Target: Phosphopantetheine--protein transferase-like protein, from Christiangramia: MIIGNDIIDLEIALDKPRRHNDRFLSKVFSDNEIRQIHSHSHPELAIWKMWSMKEAAYKAHQRLFQLPVRLDPVTYECDLDNLSVYKNQNIYIIKSVQDENQIYSWLEFKNIEHIKLPYSTNYKSEFLKEFSIRTGHDLQNIQFRKNNLGIPELFLKNTGTSLPISITHHGRFAAICFPLINC
Starting binder, a 68-residue minibinder: SKEAFEELEKAIEELKKSPDYEKGYFKVFDLFAKLHSKLSKEELRKGFKLFRSAIEEALAREEAEEKQ

Modelled complex:
Amino acid sequence: MIIGNDIIDLEIALDKPRRHNDRFLSKVFSDNEIRQIHSHSHPELAIWKMWSMKEAAYKAHQRLFQLPVRLDPVTYECDLDNLSVYKNQNIYIIKSVQDENQIYSWLEFKNIEHIKLPYSTNYKSEFLKEFSIRTGHDLQNIQFRKNNLGIPELFLKNTGTSLPISITHHGRFAAICFPLINC
Amino acid sequence: SKEAFEELEKAIEELKKSPDYEKGYFKVFDLFAKLHSKLSKEELRKGFKLFRSAIEEALAREEAEEKQ
């Protein structure tokens, strides 16, 4: 399965322009991506949209291949027109939505559900309540865990199974996506 | 190459009609990786657009069947 997401609070992201910060751009983006940013009608939005695409694809790639944490954003090559990310010959198809407050990007795949929440100290407990309602699992039987690679999972005590999940938060916003099978 | 792109196109068409979405999805996904060195940039861009369209078509079809 393919699972990964990233959320961007645009109030924070757009606070300081990044389109002329050559050190930042060269650290995160390839020459081809920088050309896409500079040719875009809204270069600052292009920067953060690509960032969210790279983060979503990284999470999906890490989970698919069971890889340790690695910070190598330049190796995740974005195409804004196609909403795609290329990593090591693998192609990741992104869906992205944007309004004035946020960008939310994720990997498009069957049976992946999304819960978006205000980010707060108890956003995970609020997620568990909503997950319990949607899936019918009792709240006391659902547990956040990390596997041996530090990848987050939901453990379902009744079935003894672990669900892969993707967690993201930035500024005011949080989101968790998870697979839903036979619901 | 033209031959590599045609192989990719066939797998993408199969995904649109596949009763097994995950198998069809990973057939296309794996073919992109296998054929990468044989595809031009233009062929890759066309392939990406076709793959996205096929994913969205396959998801829409299954959603309609579930509501029946």

Every structure and every verdict below is a structure prediction model's opinion of the interface; nothing here was measured at the bench.

### F32M with L59D

Re: F32M and L59D on this binder, the candidate was predicted to bind the target much more loosely, so the starting design stayed the reference. In the reference, F32 on binder helix 2 packed against target I91, and L59 on helix 3 lay against target E108 and K110. With both replacements in, the model could not settle on a dependable placement, so there are no new contacts to read. One likely problem is D59, which put a negative charge beside the target's own acidic E108. The share owed to M32 can't be separated.

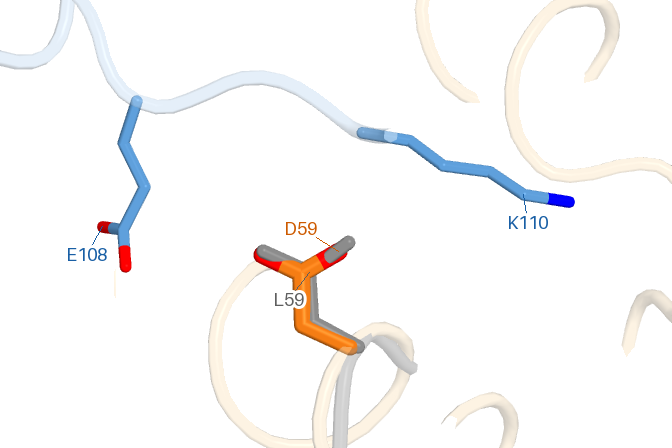
Close-up of L59D in orange, laid onto the earlier design's pose, with the old L59 in gray and target residues E108 and K110 in blue. Only one of the repeated predictions is pictured each time, with dashes for its possible hydrogen bonds; the text goes by what most predictions agree on, which may be fewer bonds.

### Y21F with E62N

With Y21F and E62N, binding was predicted to improve over the reference, and the pair was carried forward. On helix 2, Y21 had packed on target F109 and K110, and F21 kept both contacts without the hydroxyl. On helix 3, E62 had packed on K110 and formed a salt bridge with it; N62 kept the packing but gave up the charge pair. So the salt bridge seems dispensable here, perhaps because packing matters more at this edge. Which replacement helped is unknown.

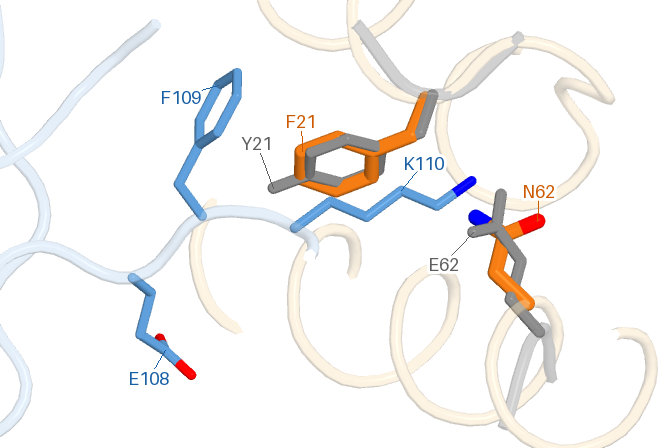
Close-up of Y21F and E62N, with target residues E108, F109 and K110.

### L44R

Flag on L44R: a possible affinity gain, by prediction, and a plain one, so R44 joined the reference. L44, on helix 3, had no lasting contact with the target. R44 only grazed target Y86, while binder F26 picked up packing on target M1. The new contact is too slight to explain much. My inference is that a greasy leucine earned little at a spot with no partner, and a charged, water-friendly side chain suited it better.

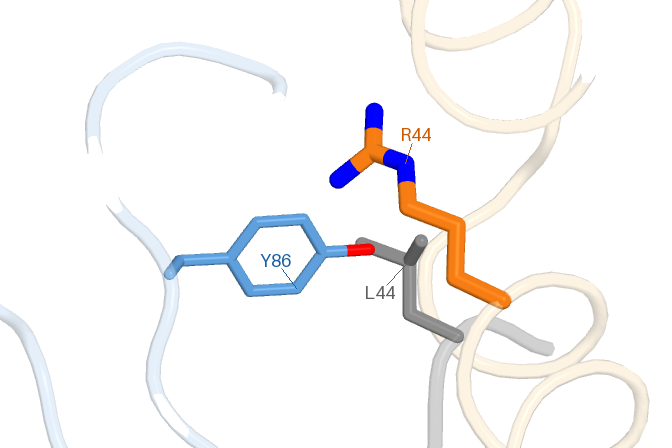
Close-up of L44R, with target residue Y86.

### R52I

Swapping in I52 was predicted to leave the binder a much weaker binder of the target, and the reference stood. R52, on helix 3, hydrogen-bonded through its side chain to the backbone of target N82, L83 and I94, and also packed on I93. No trustworthy pose came back for I52. Isoleucine could still offer a greasy surface to I93, but it has no polar group to replace those hydrogen bonds, which probably accounts for much of the drop.

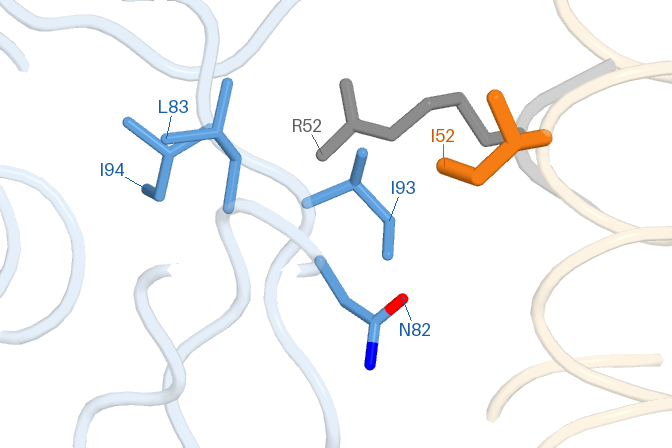
Close-up of R52I, with target residues N82, L83, I93 and I94.

### F29Y with L59A

All told, the F29Y and L59A candidate was predicted to bind the target far more weakly, and it was dropped. F29, on helix 2, packed on target L64, N90 and Y92; L59, on helix 3, packed on E108 and K110. The model lost its grip on the complex, so neither new side chain has contacts to report. Alanine is much smaller than leucine, and tyrosine adds a polar hydroxyl to a greasy contact. Either could have hurt, and this pair doesn't say which.

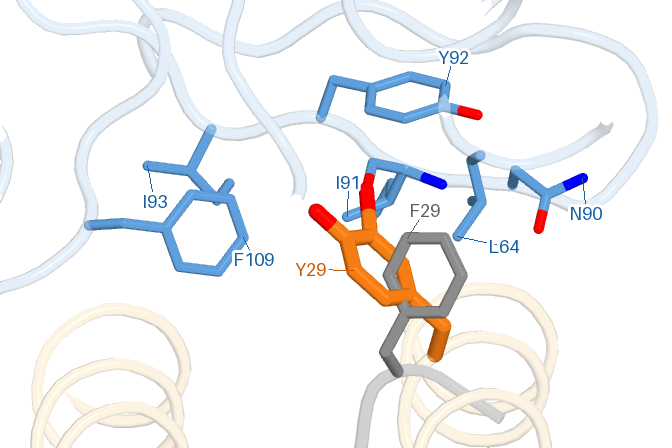
Close-up of F29Y, with target residues L64, N90, I91, Y92, I93 and F109.

### Y25M

Under Y25M, binding to the target was predicted to be much worse, so Y25 stayed. This residue sits on helix 2 and packed on target I2 and F109. With methionine there, the model offered no placement worth trusting. Methionine is greasy and fairly long, so hydrophobicity alone evidently wasn't enough. The missing aromatic ring, which could stack with F109, is the likeliest reason.

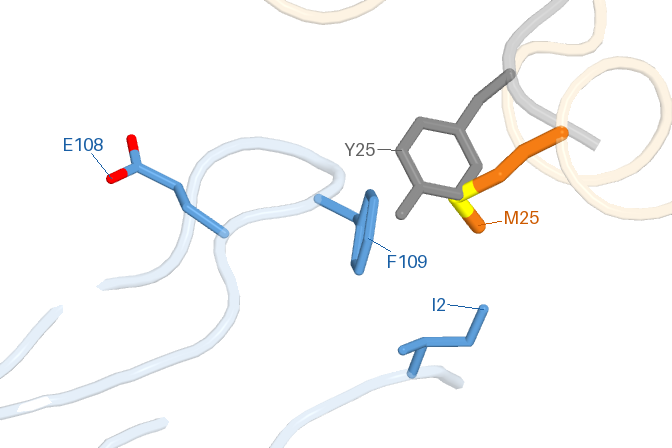
Close-up of Y25M, with target residues I2, E108 and F109.

### Y25L

Re: Y25L on this binder, it was predicted to bind the target much more loosely, and the reference was unchanged. The starting point was the same: Y25 on helix 2, against target I2 and F109. Again the model found no reliable pose. Leucine is greasy too, but branched and shorter than methionine, and it fared no better. Both results fit the idea that this position needs an aromatic ring.

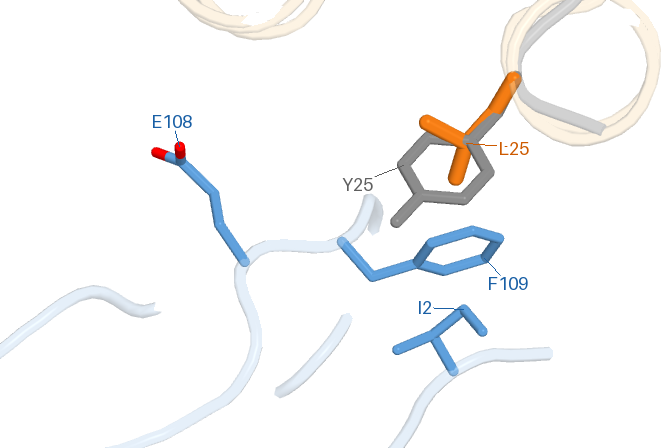
Close-up of Y25L, laid onto the earlier design's pose, with target residues I2, E108 and F109.

### R44V with F51A

With R44V and F51A, binding was predicted to deteriorate badly versus the reference, so neither was kept. R44 only grazed target Y86, whereas F51, also on helix 3, packed on target I91 and I93. The interface could not be placed with any confidence afterward. The loss of F51's large ring from a greasy patch is the more likely culprit, since R44 had little contact to lose, but the two were never tested apart.

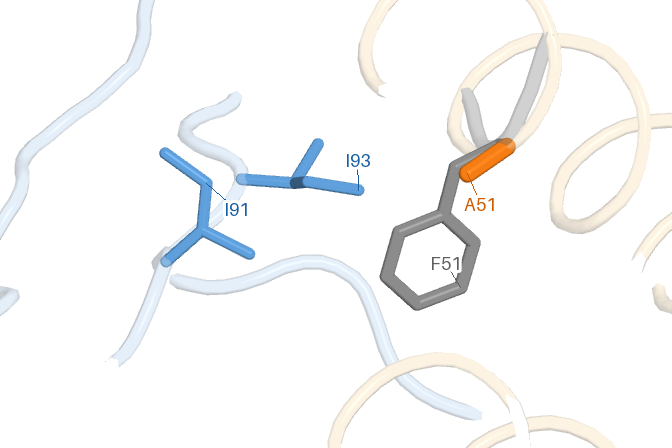
Close-up of F51A, laid onto the earlier design's pose, with target residues I91 and I93.

### F48A with L59I

Flag on F48A and L59I: a possible affinity gain, predicted to be large, and both became part of the reference. F48, on helix 3, had packed on target N82, S84, I91 and I93; A48 only brushed N82, I91 and I93. I59 packed on F109 and K110, where L59 had used E108 and K110. Elsewhere, the backbone of binder R45 hydrogen-bonded to N82, R52 formed a salt bridge with E108, and E56 packed on E108. Perhaps the smaller A48 let its neighbors settle closer, but the contacts can't divide credit between the two replacements.

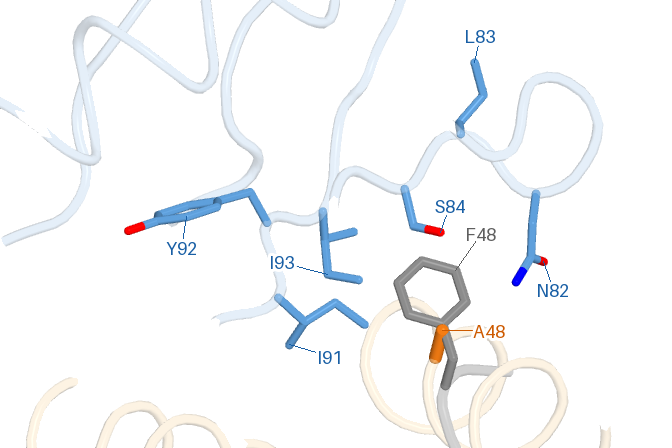
Close-up of F48A, with target residues N82, L83, S84, I91, Y92 and I93.

### K41F with R52Y

Swapping in F41 and Y52 was predicted to leave the binder a far weaker binder of the target, and the reference held. Position 41, on helix 3, had no steady target contact before or after. R52 lost its hydrogen bonds to the backbone of N82, L83 and I94, its packing on I93 and its salt bridge with E108. Y52 packed on target I2 and Y92 instead, in a shifted pose. Contacts from binder E22 to the M1 backbone, K49 to N82 and E56 to E108 went too. Tyrosine brings a ring but no positive charge, which probably matters here.

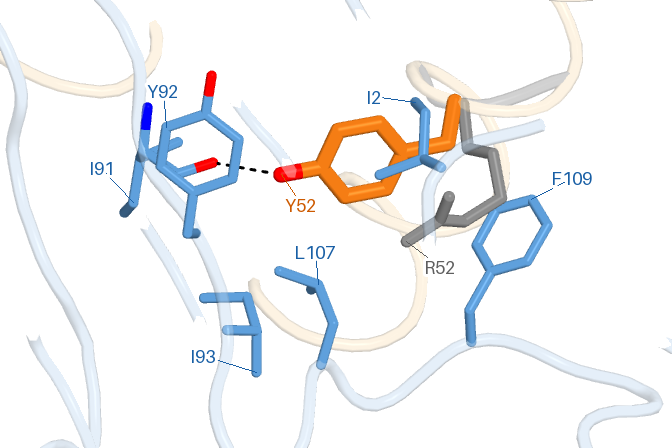
Close-up of R52Y, with the old binder laid onto the new pose and target residues I2, I91, Y92, I93, L107 and F109.

### F32Y with H36F

All told, the F32Y and H36F candidate was predicted to bind the target no differently, so the reference stayed put. On helix 2, F32 had packed on target I91; Y32 kept that, packed on Y86 and hydrogen-bonded to it. F36 packed on Y86 and Q89, just as H36 had. Binder A48 gained packing on I91, while N62 lost a hydrogen bond to target N111. Both replacements were aromatic for aromatic, which may be why so little changed overall.

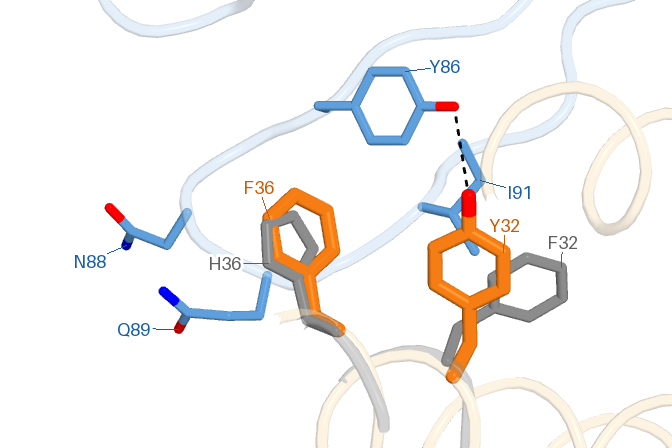
Close-up of F32Y and H36F, with target residues Y86, N88, Q89 and I91.

### F32K with E56N

Under F32K and E56N, binding to the target was predicted to be much worse, and both were discarded. F32 packed on target I91. E56, on helix 3, packed on target E108 despite carrying the same charge. The model gave no firm pose for the pair. Lysine's charge is a poor match for greasy I91, so K32 is a reasonable suspect, though N56 was never tested alone.

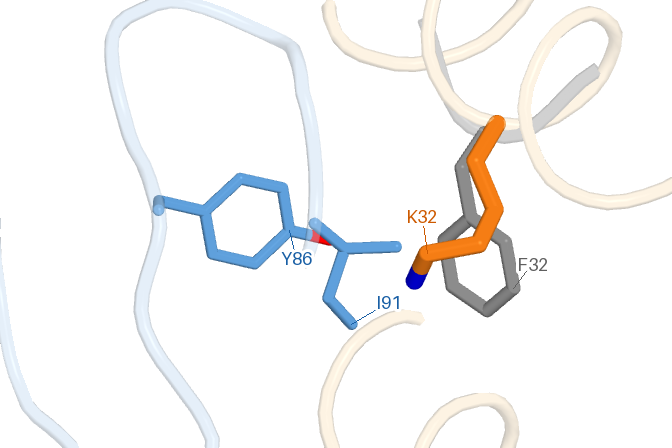
Close-up of F32K, laid onto the earlier design's pose, with target residues Y86 and I91.

### F29H with K49R

Re: F29H and K49R on this binder, the candidate was predicted to bind the target just like the reference, which was kept. F29 had packed on target L64, N90 and Y92. H29 packed on N90 and I91 and hydrogen-bonded to the backbone of I91. On helix 3, R49 packed on N82 as K49 had, both being positively charged. Binder F26 lost its packing on M1. The new hydrogen bond may have offset the lost greasy contacts.

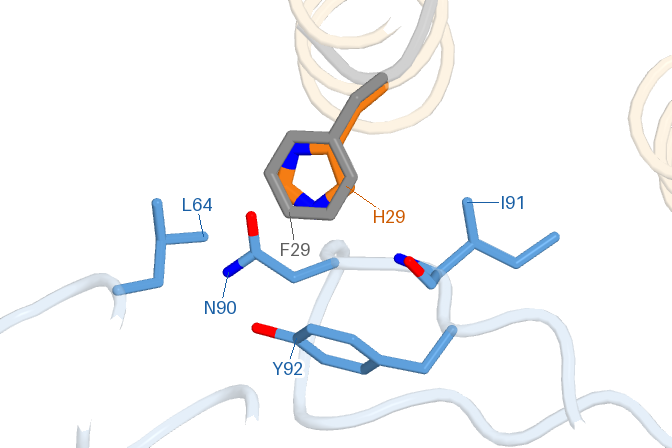
Close-up of F29H, with target residues L64, N90, I91 and Y92.

### F29V with R52S

With F29V and R52S, binding was predicted to deteriorate plainly versus the reference, so the pair was rejected. V29 only skimmed target I91, in place of F29's packing on L64, N90 and Y92. S52 lightly touched I93 and E108, without R52's hydrogen bonds or salt bridge. Binder R45 gained a salt bridge with target D81, but E22's hydrogen bond to the M1 backbone, F26's packing on M1 and K49's packing on N82 disappeared. Both new side chains are much smaller, so lost reach is a fair guess.

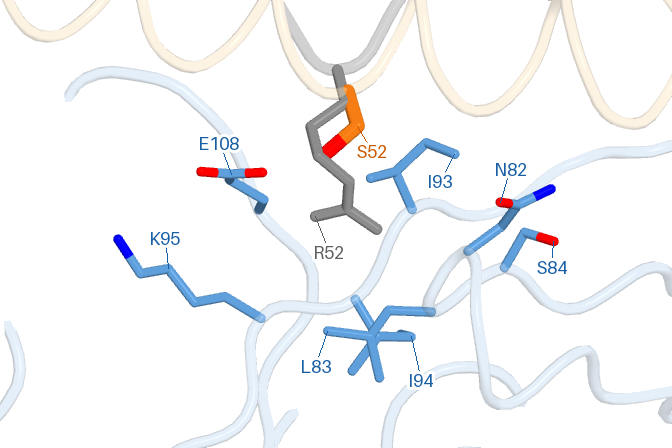
Close-up of R52S, with target residues N82, L83, S84, I93, I94, K95 and E108.

### F32Y

Flag on F32Y: a possible no-op for affinity, by prediction, so F32 remained in the reference. Tested alone, Y32 packed on target Y86 as well as I91, and binder A48 again gained packing on I91. No hydrogen bond to Y86 appeared this time. The ring was kept, and the added contacts didn't shift the verdict.

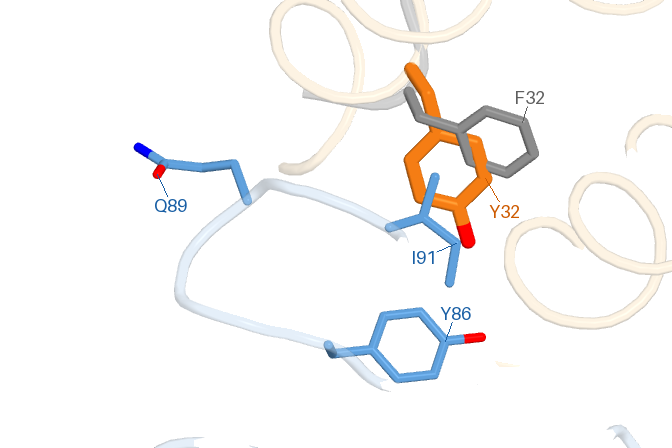
Close-up of F32Y, with target residues Y86, Q89 and I91.

### E63D

Swapping in D63 was predicted to leave an equally good binder of the target, and the reference didn't change. Position 63, on helix 3, had no steady target contact with either side chain. Both carry a negative charge and differ only in length, so a flat result is what you'd expect.

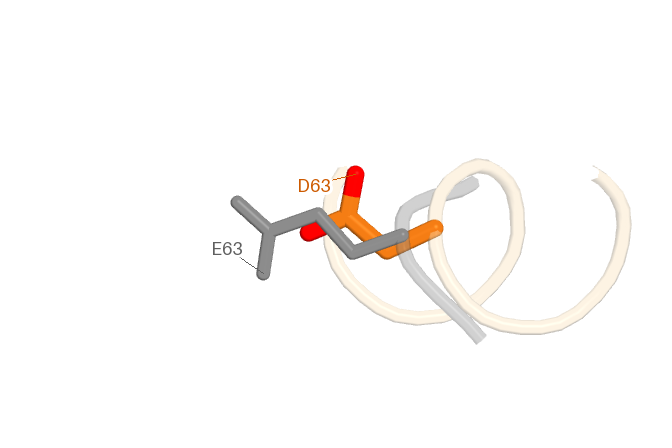
Close-up of E63D, where no target residue is close enough to be drawn.

### Y25K with F26L

All told, the Y25K and F26L candidate was predicted to bind the target far more weakly, and the reference survived. K25 kept packing on target F109 but lost I2. L26 kept only I2, where F26 had also packed on M1, L64 and F109. Binder F29 gained I91, R45 a salt bridge with D81, and R52 packing on L83, yet E22's bond to the M1 backbone, K49's contact with N82 and E56's with E108 were lost. Losing two aromatic rings side by side probably outweighed those gains.

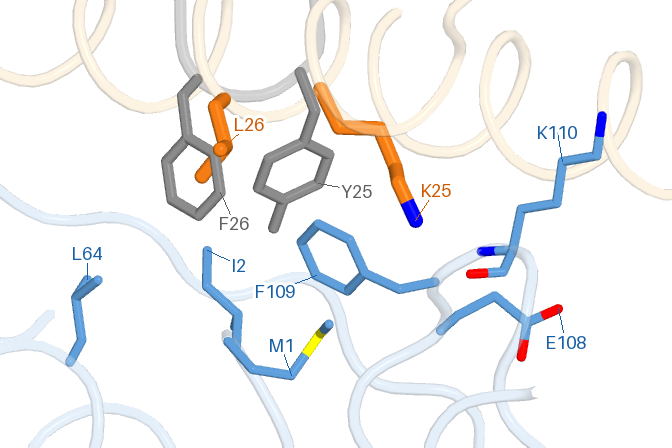
Close-up of F26L and Y25K, with target residues M1, I2, L64, E108, F109 and K110.

### Where it ended up

The best design carried Y21F, L44R, F48A, L59I and E62N, and was predicted to bind far more strongly than the starting binder.

Final binder: SKEAFEELEKAIEELKKSPDFEKGYFKVFDLFAKLHSKLSKEERRKGAKLFRSAIEEAIARNEAEEKQ

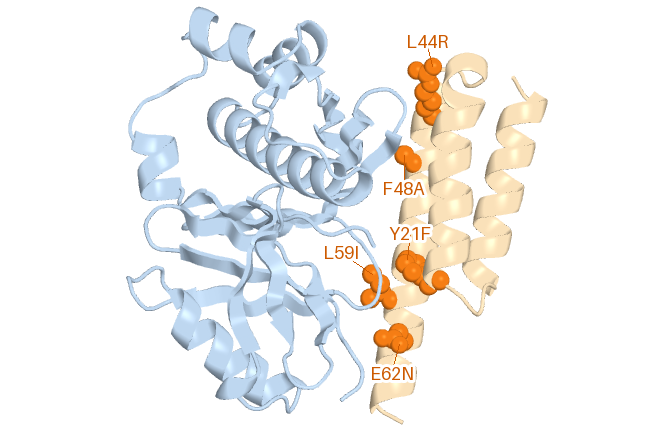
The whole final complex, target in pale blue and binder in pale orange, with the side chains that differ from the start as orange spheres.

### What this target wants from a binder

The predictions favor an aromatic face on helix 2. Position 25 gives the clearest lesson: keep tyrosine against target I2 and F109, since methionine and leucine each failed alone. F26 probably belongs with it, though it was only changed alongside Y25. At 32, phenylalanine and tyrosine were interchangeable against I91; methionine and lysine appeared only in failing pairs. Position 29 tolerated histidine, while tyrosine and valine sat in losing pairs, so the rule there is less certain.

On helix 3, keep arginine at 52 for the backbone of N82, L83 and I94 and for E108. Isoleucine failed alone, and tyrosine and serine failed in company. F51 looks worth keeping against I91 and I93, on the evidence of one pair. Position 59 seems to want a branched, greasy side chain: isoleucine came with a large gain, while aspartate and alanine came with losses, all in pairs. Alanine at 48 was compatible with the best result, so more bulk isn't always better.

Away from firm contact, arginine suited position 44 better than leucine, and 63 hardly mattered. Above all, avoid trading away the ring at 25 or the arginine at 52.